Designing a minibinder against an SGNH hydrolase-type esterase

The target is an SGNH hydrolase-type esterase domain-containing protein from Eubacteriales.

Target sequence: MDFNGLKLAIYGDSLSTGTHGEGGYEAMLKGSLGLLETFNLSVGSSSLTKGSPGCMADLIEEGKLPETCDIILVWHGSNDWYWGVPLGKLGDREPSTFCGAISHAINTLRRELPKARIIWVNPIYRMERPDGGEKAGDAFETPNKTGSTLLDYALAIERASLLHGFPVIDMRRLSGIHACNAGYYLEDGVHPNKDGYLLIHSILENEMRRLIF

Starting binder: GFLELYGSDDIDWDEFREFAEKMRKMFDNPFGFQSELDMRDFALSMIRVRSDLSDEEIREIVDEAFRIAEEEGEDLAELLALIFASERERRRQ

Predicted starting complex, target first:
């Protein structure tokens, strides 16, 4: 009854496409929640903000939204740091900054799909780059080309969630994935392996049930 | 070659240049670029969200682009940009 028969749209990057970790989380989530359909609109290596090919800002401007859906899951922010898009500030409206892109996405999605519930997932640990070796830095502590760390983008999501009124699944804290245990959950220091996706799926299911119903 | 499959007259050459530049930046990112799996992930998902092609058709297109880049020495970024510039034309019509 809860999620049974509902439709889910997913916007995100390589963590959501299903290419890594023997299929990602989409199929497990569809099955465990009893969803009727999932629409995967994620693009590998993409950002939320304008500046990468396949970014969410471009997709929604181009009308890449399902005609109907009940829940919209957004997992972006990590590649915004990686590509070095400007962080911006709370209150920005144009998708040329990260803060502006959050506002743009929320406003567009709510205008086009006013009954859909939007849930954001915050970034998890990653190395600076895949297979960066023992000395590759922790993105949460590493400034990108604009001087901002992945922590700064994660904090921007938290502040935006209060301004725009959407729930955030705190995958960062709930997963506990960290530089010291990344080898157990990530296949290359960035992308989850099979065990990482088992954990991610469990958290997504539990949090969606808590936040939506 | 590859242009014959997608009709060079149907290519928006301004969009081709934009996509090719973005693709090259992915390959030259100062943090380093992803594995072949990540390049395939990007290509597969980018086509999926911008076209009506089936998963099997998408895999065939991506496999052919990677084969041509490797075996014929063509620039993978340009091959992918041609695919994307052609797929985006369907939306403008």
């Amino acid at each position: 009854m809860d999620f049974n028969g509902l439709k889910l749209a997913i916007y995100g990057d390589s963590l959501s496409t299903g290419t890594h970790g023997e299929g990602g989380y989409e199929a497990m989530l569809k099955g465990s929640l009893g969803l009727l359909e999932t629409f995967n609109l994620s693009v590998g290596s993409s950002s939320l903000t304008k500046g990468s090919p396949g970014c969410m800002a471009d997709l929604i401007e181009e009308g890449k939204l399902p005609e109907t859906c009940d829940i919209i899951l957004v997992w972006h922010g990590s590649n915004d740091w990686y590509w070095g898009v400007p962080l911006g500030k709370l209150g920005d409206r144009e998708p040329s900054t990260f803060c502006g892109a959050i506002s743009h996405a929320i406003n567009t999605l709510r205008r086009e799909l006013p009954k859909a519930r939007i849930i954001w997932v915050n970034p998890i640990y990653r190395m600076e780059r895949p297979d960066g070796g023992e000395k590759a830095g922790d993105a949460f502590e590493t400034p990108n080309k604009t001087g901002s760390t992945l922590l700064d983008y994660a904090l921007a999501i938290e502040r935006a969630s209060l301004l725009h009124g959407f729930p955030v699944i705190d995958m960062r804290r709930l997963s506990g994935i960290h530089a010291c245990n990344a080898g157990y959950y990530l296949e290359d220091g960035v992308h989850p392996n099979k065990d990482g996706y088992l954990l991610i799926h469990s958290i997504l299911e539990n949090e969606m049930r808590r936040l939506i119903f | 070659g590859f242009l014959e499959l997608y009709g060079s007259d149907d290519i928006d050459w301004d969009e081709f240049r934009e996509f090719a530049e973005k693709m090259r930046k992915m390959f030259d990112n100062p943090f380093g670029f992803q594995s072949e799996l990540d390049m395939r992930d990007f290509a597969l998902s980018m086509i999926r969200v911008r076209s009506d092609l089936s998963d099997e058709e998408i895999r065939e297109i991506v496999d052919e682009a990677f084969r041509i880049a490797e075996e014929e020495g063509e620039d993978l970024a340009e091959l992918l940009a041609l695919i994307f510039a052609s797929e985006r034309e369907r939306r403008r019509q």

All structures and binding changes here are computed by a model that predicts and rates each variant's interface, and none is measured.

What do p.Lys25Val and p.Gln34Phe do to the starting binder?

Prediction: binding is stronger, and this mutant becomes the working design. In helix 1, Lys25 has no steady contact, while valine packs against the target's Pro53 and Trp83. In the following loop, position 34 moves from the target's Pro130 to its Ser45 and Tyr82. Both replacements probably bury more nonpolar surface, though their shares cannot be separated.

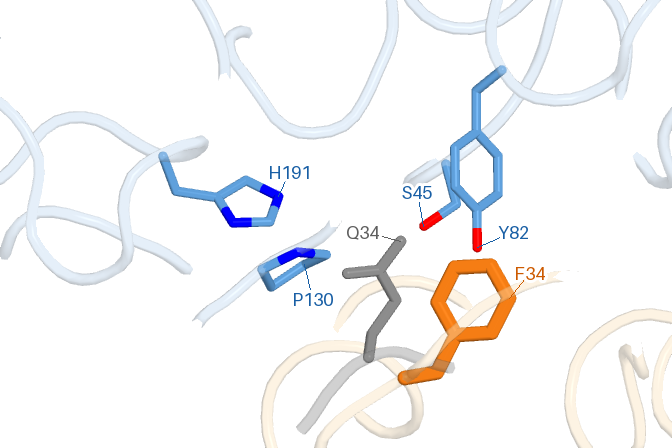
The p.Gln34Phe site near target Ser45, Tyr82, Pro130 and His191, with the old side chain gray, the new one orange and target residues blue. In every panel, a dashed line is a polar contact in that particular model; the text counts only contacts that most of the models share.

How does the working design respond to p.Leu44Met and p.Arg48Gly, both in helix 2?

Prediction: affinity is about the same, so neither is kept. Methionine, like leucine, only grazes the target's Thr19. Glycine gives up arginine's hydrogen bonds to the target's Asn40 and Ser42, which suggests that these bonds add little here.

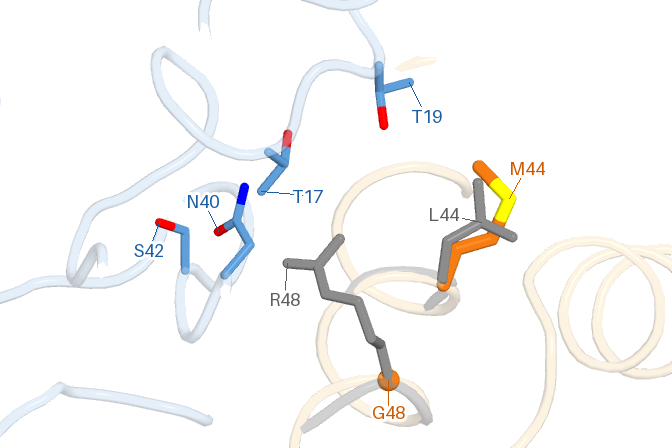
The p.Arg48Gly and p.Leu44Met sites near target Thr17, Thr19, Asn40 and Ser42.

What about p.Phe31Gly in the loop with p.Arg50Tyr in helix 2?

Prediction: affinity increases, and both are carried forward. Phe31 only brushes the target's Tyr82, so glycine sacrifices little. Arg50 forms a salt bridge with the target's Glu62, whereas tyrosine hydrogen-bonds to it and packs against it, Leu59 and Lys64. A ring with a polar tip plausibly suits this mixed surface, although glycine's flexibility may also contribute.

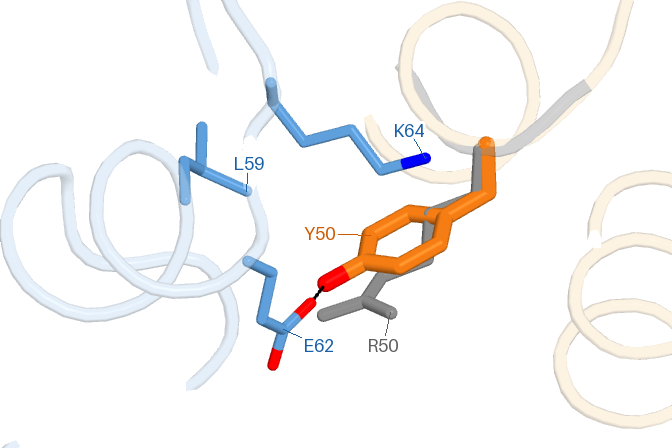
The p.Arg50Tyr site near target Leu59, Glu62 and Lys64.

What happens with leucines in the loop and helix 2, p.Phe34Leu and p.Val49Leu?

Prediction: there is no appreciable change, and the working design stays. Leu34 has only a faint version of phenylalanine's contact with the target's Ser45. Leu49 retains valine's packing on the target's Leu41 and Leu59, and meets Lys64 through a backbone hydrogen bond instead of packing. Both sites seem to tolerate another hydrophobic side chain.

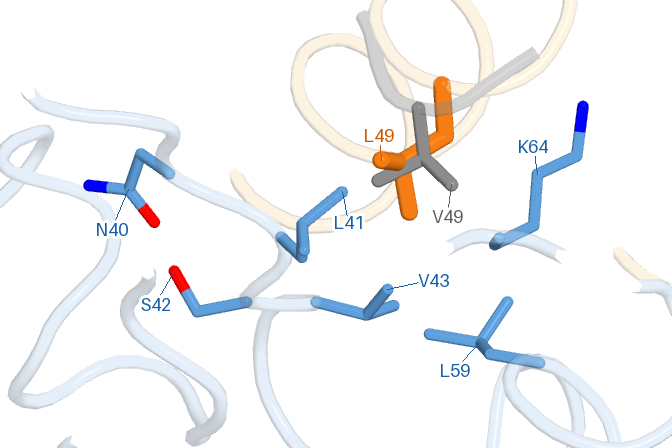
The p.Val49Leu site near target Leu41, Val43, Leu59 and Lys64.

And if p.Phe34Leu is paired with p.Asp38Glu?

Prediction: binding holds level, and the mutant is set aside. Leu34 again loosens contact with the target's Ser45. In helix 2, the longer glutamate trades aspartate's hydrogen bond to the target's His20 for packing on His191, apparently an even exchange.

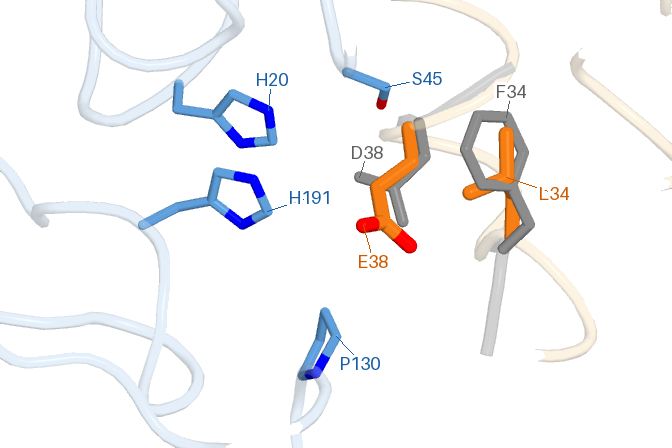
The p.Asp38Glu and p.Phe34Leu sites near target His20, Ser45, Pro130 and His191.

How do the charged replacements p.Phe34Arg and p.Arg48Glu fare?

Prediction: binding is weaker, so both are dropped. Arg34 leaves the target's Ser45 and puts a positive charge near its Arg129. Glu48 loses the bonds to the target's Asn40 and Ser42. Since glycine shed those without penalty, repulsion at 34 is a likelier cause, though the new acid may also matter.

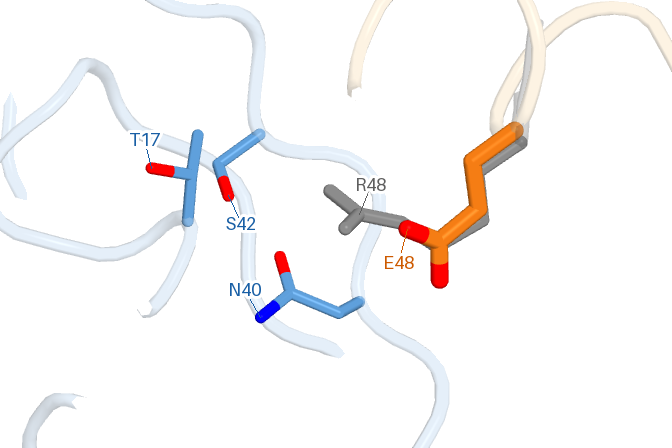
The p.Arg48Glu site near target Thr17, Asn40 and Ser42.

What follows from two small loop replacements, p.Ile11Val and p.Gly32Ala?

Prediction: a gain, which makes this the working design. Position 11 has no steady target contact either way. Alanine, unlike glycine, packs on the target's Trp83. The binder's Asn29 joins it there, and Gly31 gains a backbone hydrogen bond to the target's Tyr82. The added methyl may settle the loop, though an indirect effect of Val11 remains possible.

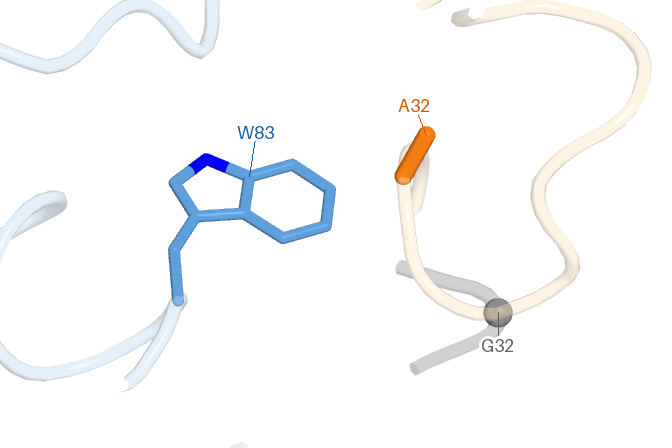
The p.Gly32Ala site near target Trp83, with the old binder laid onto the new pose.

Where do p.Lys22Phe in helix 1 and p.Val49Arg lead?

Prediction: affinity decreases sharply, and the mutant is discarded. Phe22 keeps lysine's contact with the target's Pro53 and adds Ser52. Arg49 gains hydrogen bonds to the backbone of the target's Asn40 and Ser42, but brings charge onto the Leu41, Val43 and Leu59 patch that valine covers. Burying that charge may be costly, and the binder's Asn29 and Ala32 also slip off the target's Trp83.

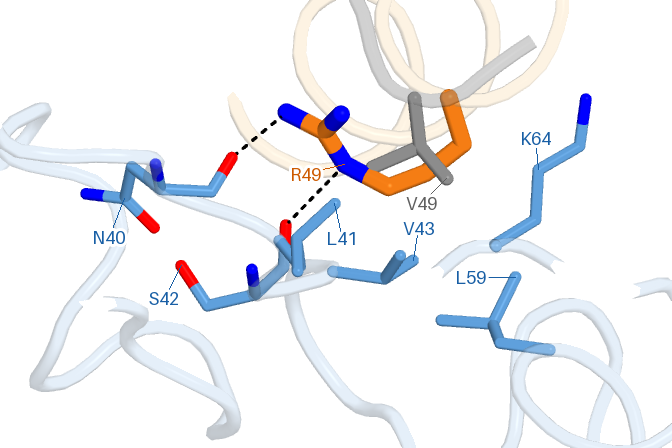
The p.Val49Arg site near target Asn40, Leu41, Ser42, Val43, Leu59 and Lys64.

What if p.Lys22Phe comes with p.Phe34Asp?

Prediction: a large loss, leaving the working design unchanged. Phe34 now lies among the target's Tyr82, Arg129, Pro130, Val190 and His191. Aspartate forms a salt bridge with Arg129 and touches Pro130, but abandons the rest, probably a poor trade. Phe22 again extends to the target's Ser52 and, being shared with the previous mutant, is also suspect.

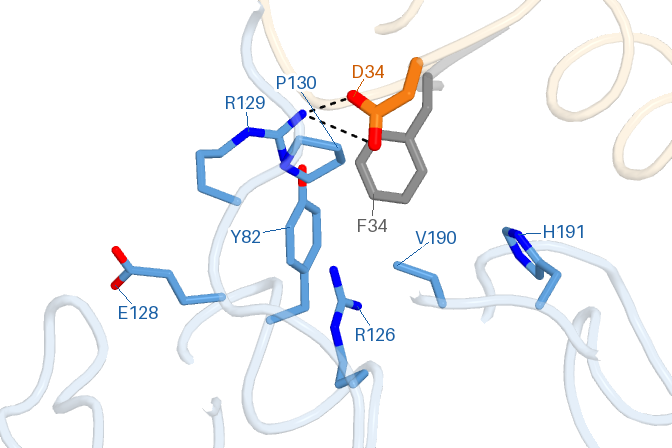
The p.Phe34Asp site near target Tyr82, Arg129, Pro130, Val190 and His191.

How does helix 2 take p.Leu44Tyr and p.Met46Ile?

Prediction: affinity falls, and neither is adopted. Tyr44 loses leucine's slight touch on the target's Thr19, while Ile46 packs on the target's Val43 and Pro53 as methionine does. These contacts hardly explain the result, though the binder's Ala32 does lose the target's Trp83.

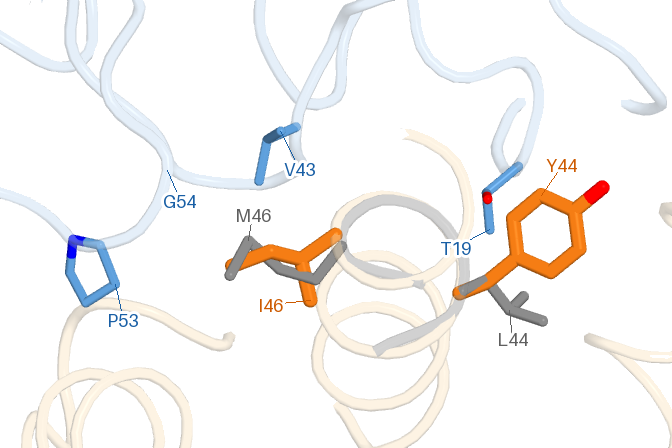
The p.Met46Ile and p.Leu44Tyr sites near target Thr19, Val43, Pro53 and Gly54.

What is the effect of p.Asp41Leu and p.Leu44Met in the same helix?

Prediction: binding is much weaker, so the working design stands. Asp41 hydrogen-bonds to the target's Thr17 and Thr19, whereas leucine merely rests on Thr19. Met44 makes no steady contact and appeared in an earlier neutral mutant, so leaving the threonine hydroxyls without their partner is the likelier problem.

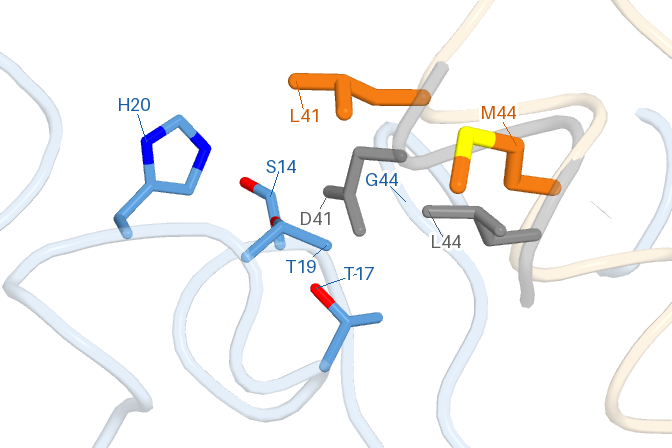
The p.Asp41Leu and p.Leu44Met sites near target Thr17, Thr19 and His20.

What comes of p.Ala32Pro in the loop and p.Phe42Leu in helix 2?

Prediction: a steep loss, and both are rejected. The binder shifts, position 32 moves from the target's Trp83 to Arg129 and Pro130, and the binder's Gly31 loses its bond to the target's Tyr82. Leu42 only skims the target's Val43, where phenylalanine packs. Proline may distort the loop, and leucine may leave a gap.

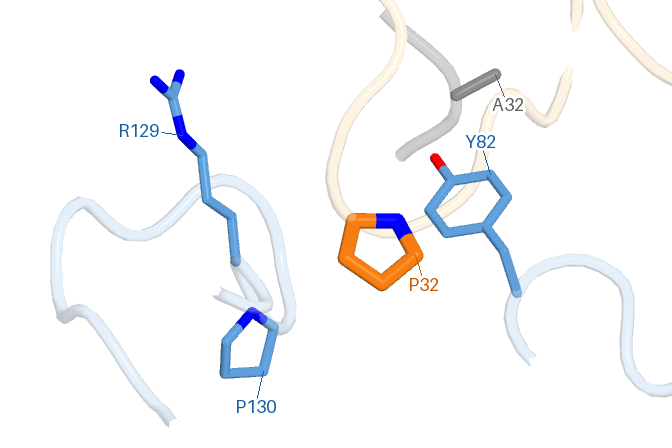
The p.Ala32Pro site near target Tyr82, Arg129 and Pro130, with the old binder laid onto the new pose.

What if amide and acid trade places, through p.Asn29Asp and p.Asp41Asn?

Prediction: affinity drops steeply, and the mutant goes no further. Asn41 preserves the hydrogen bonds to the target's Thr17 and Thr19, while Asp29 in the loop nearly loses asparagine's contact with the target's Trp83. Charge may strengthen the bonds at 41, be unwelcome beside the tryptophan, or both.

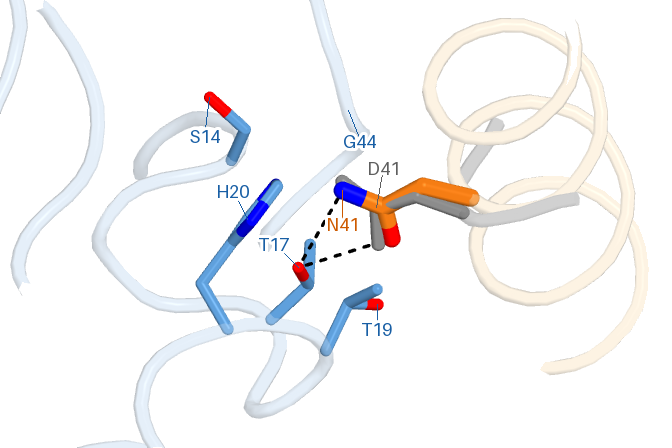
The p.Asp41Asn site near target Thr17, Thr19 and His20.

How do the polar replacements p.Phe33Ser and p.Met46Gln compare?

Prediction: binding weakens greatly, and neither is retained. Loop position 33 is marginal with either residue, trading faint contacts with the target's Ser45 and Arg129 for Tyr82 and Pro130. Gln46 loses methionine's packing on the target's Val43 and Pro53. An amide probably suits that nonpolar surface poorly, although Phe33 could also support the loop's shape.

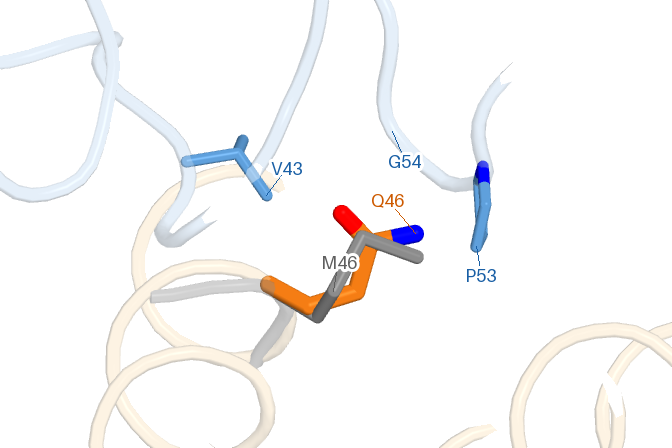
The p.Met46Gln site near target Val43, Pro53 and Gly54.

What do p.Ser45Gln and p.Arg48Leu bring to helix 2?

Prediction: a major loss, so the working design remains. Gln45 keeps serine's contacts with the target's Val43 and Gly44 and reaches Thr17 and Thr19, but the binder's Asp41 loses its bond to Thr17. Leu48 gives up the target's Asn40 and Ser42. Since glycine was tolerated at 48, glutamine crowding the threonine site is a plausible explanation.

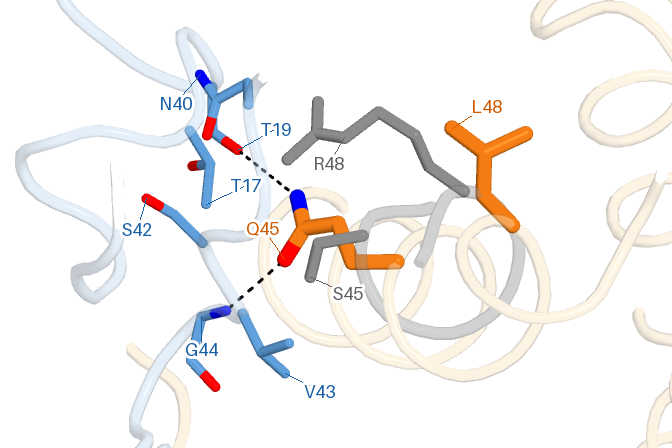
The p.Ser45Gln and p.Arg48Leu sites near target Thr17, Thr19, Asn40, Ser42, Val43 and Gly44.

What results from p.Ala32Gly with p.Tyr50Thr?

Prediction: affinity decreases, and both are set aside. Restoring glycine removes the packing on the target's Trp83. Threonine only grazes the target's Lys64, and appears too short to reproduce tyrosine's contacts with Leu59 and Glu62. Either could account for the decline.

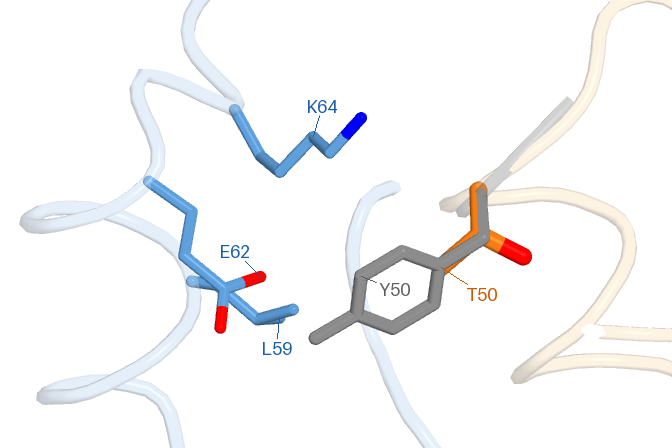
The p.Tyr50Thr site near target Leu59, Glu62 and Lys64.

How do p.Val25Ala and p.Ala32Leu work together?

Prediction: binding is weaker, and the mutant is not kept. Ala25 loses valine's contact with the target's Pro53. Leu32 keeps the target's Trp83 and adds Tyr82, but the binder's Asn29 leaves that tryptophan and Phe34 leaves the target's Tyr82 and Arg129. The bulkier residue may gain contacts at its neighbours' expense.

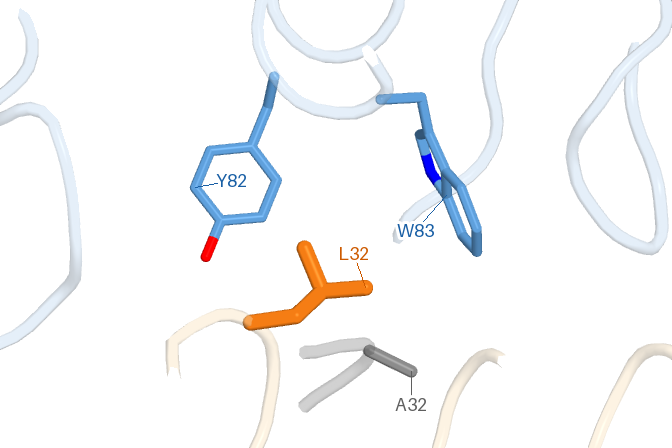
The p.Ala32Leu site near target Tyr82 and Trp83.

The best design overall carries p.Ile11Val, p.Lys25Val, p.Phe31Gly, p.Gly32Ala, p.Gln34Phe and p.Arg50Tyr. Its interface is confidently modelled, and its predicted binding is far stronger than the starting binder's.

Final binder: GFLELYGSDDVDWDEFREFAEKMRVMFDNPGAFFSELDMRDFALSMIRVYSDLSDEEIREIVDEAFRIAEEEGEDLAELLALIFASERERRRQ

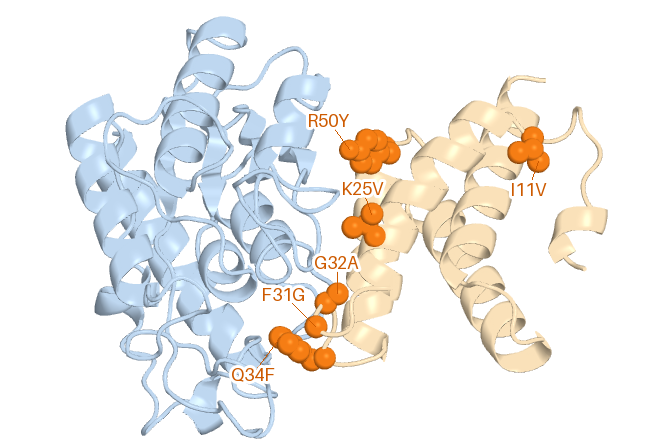
The final complex, with the target pale blue, the binder pale orange and side chains that differ from the start as orange spheres.

Because the replacements come in pairs, advice on any single position is an inference. The predictions favor nonpolar binder side chains over the target's Pro53 and Trp83, supplied by Val25 and Met26. In the binder's loop, they favor a neutral Asn29 and small residues at 31 and 32, with alanine against the target's Trp83. Position 34 suits a hydrophobic residue such as phenylalanine, near the target's Tyr82, Pro130 and Val190.

Along helix 2, the predictions favor Asp41 facing the target's Thr17 and Thr19, with a small Ser45 nearby. The binder's Phe42, Met46 and Val49 cover the nonpolar patch around the target's Val43, and Tyr50 combines packing on the target's Leu59 and Lys64 with a hydrogen bond to Glu62. Binder positions 38, 44 and 48 allow some variation.

The predictions argue against charge at binder positions 29, 34 and 49, a polar or branched residue at 46, bulk at 22, 32 and 45, proline at 32, and removing the acid at 41. New hydrogen bonds and salt bridges seem to offer little when they disturb the packing around them.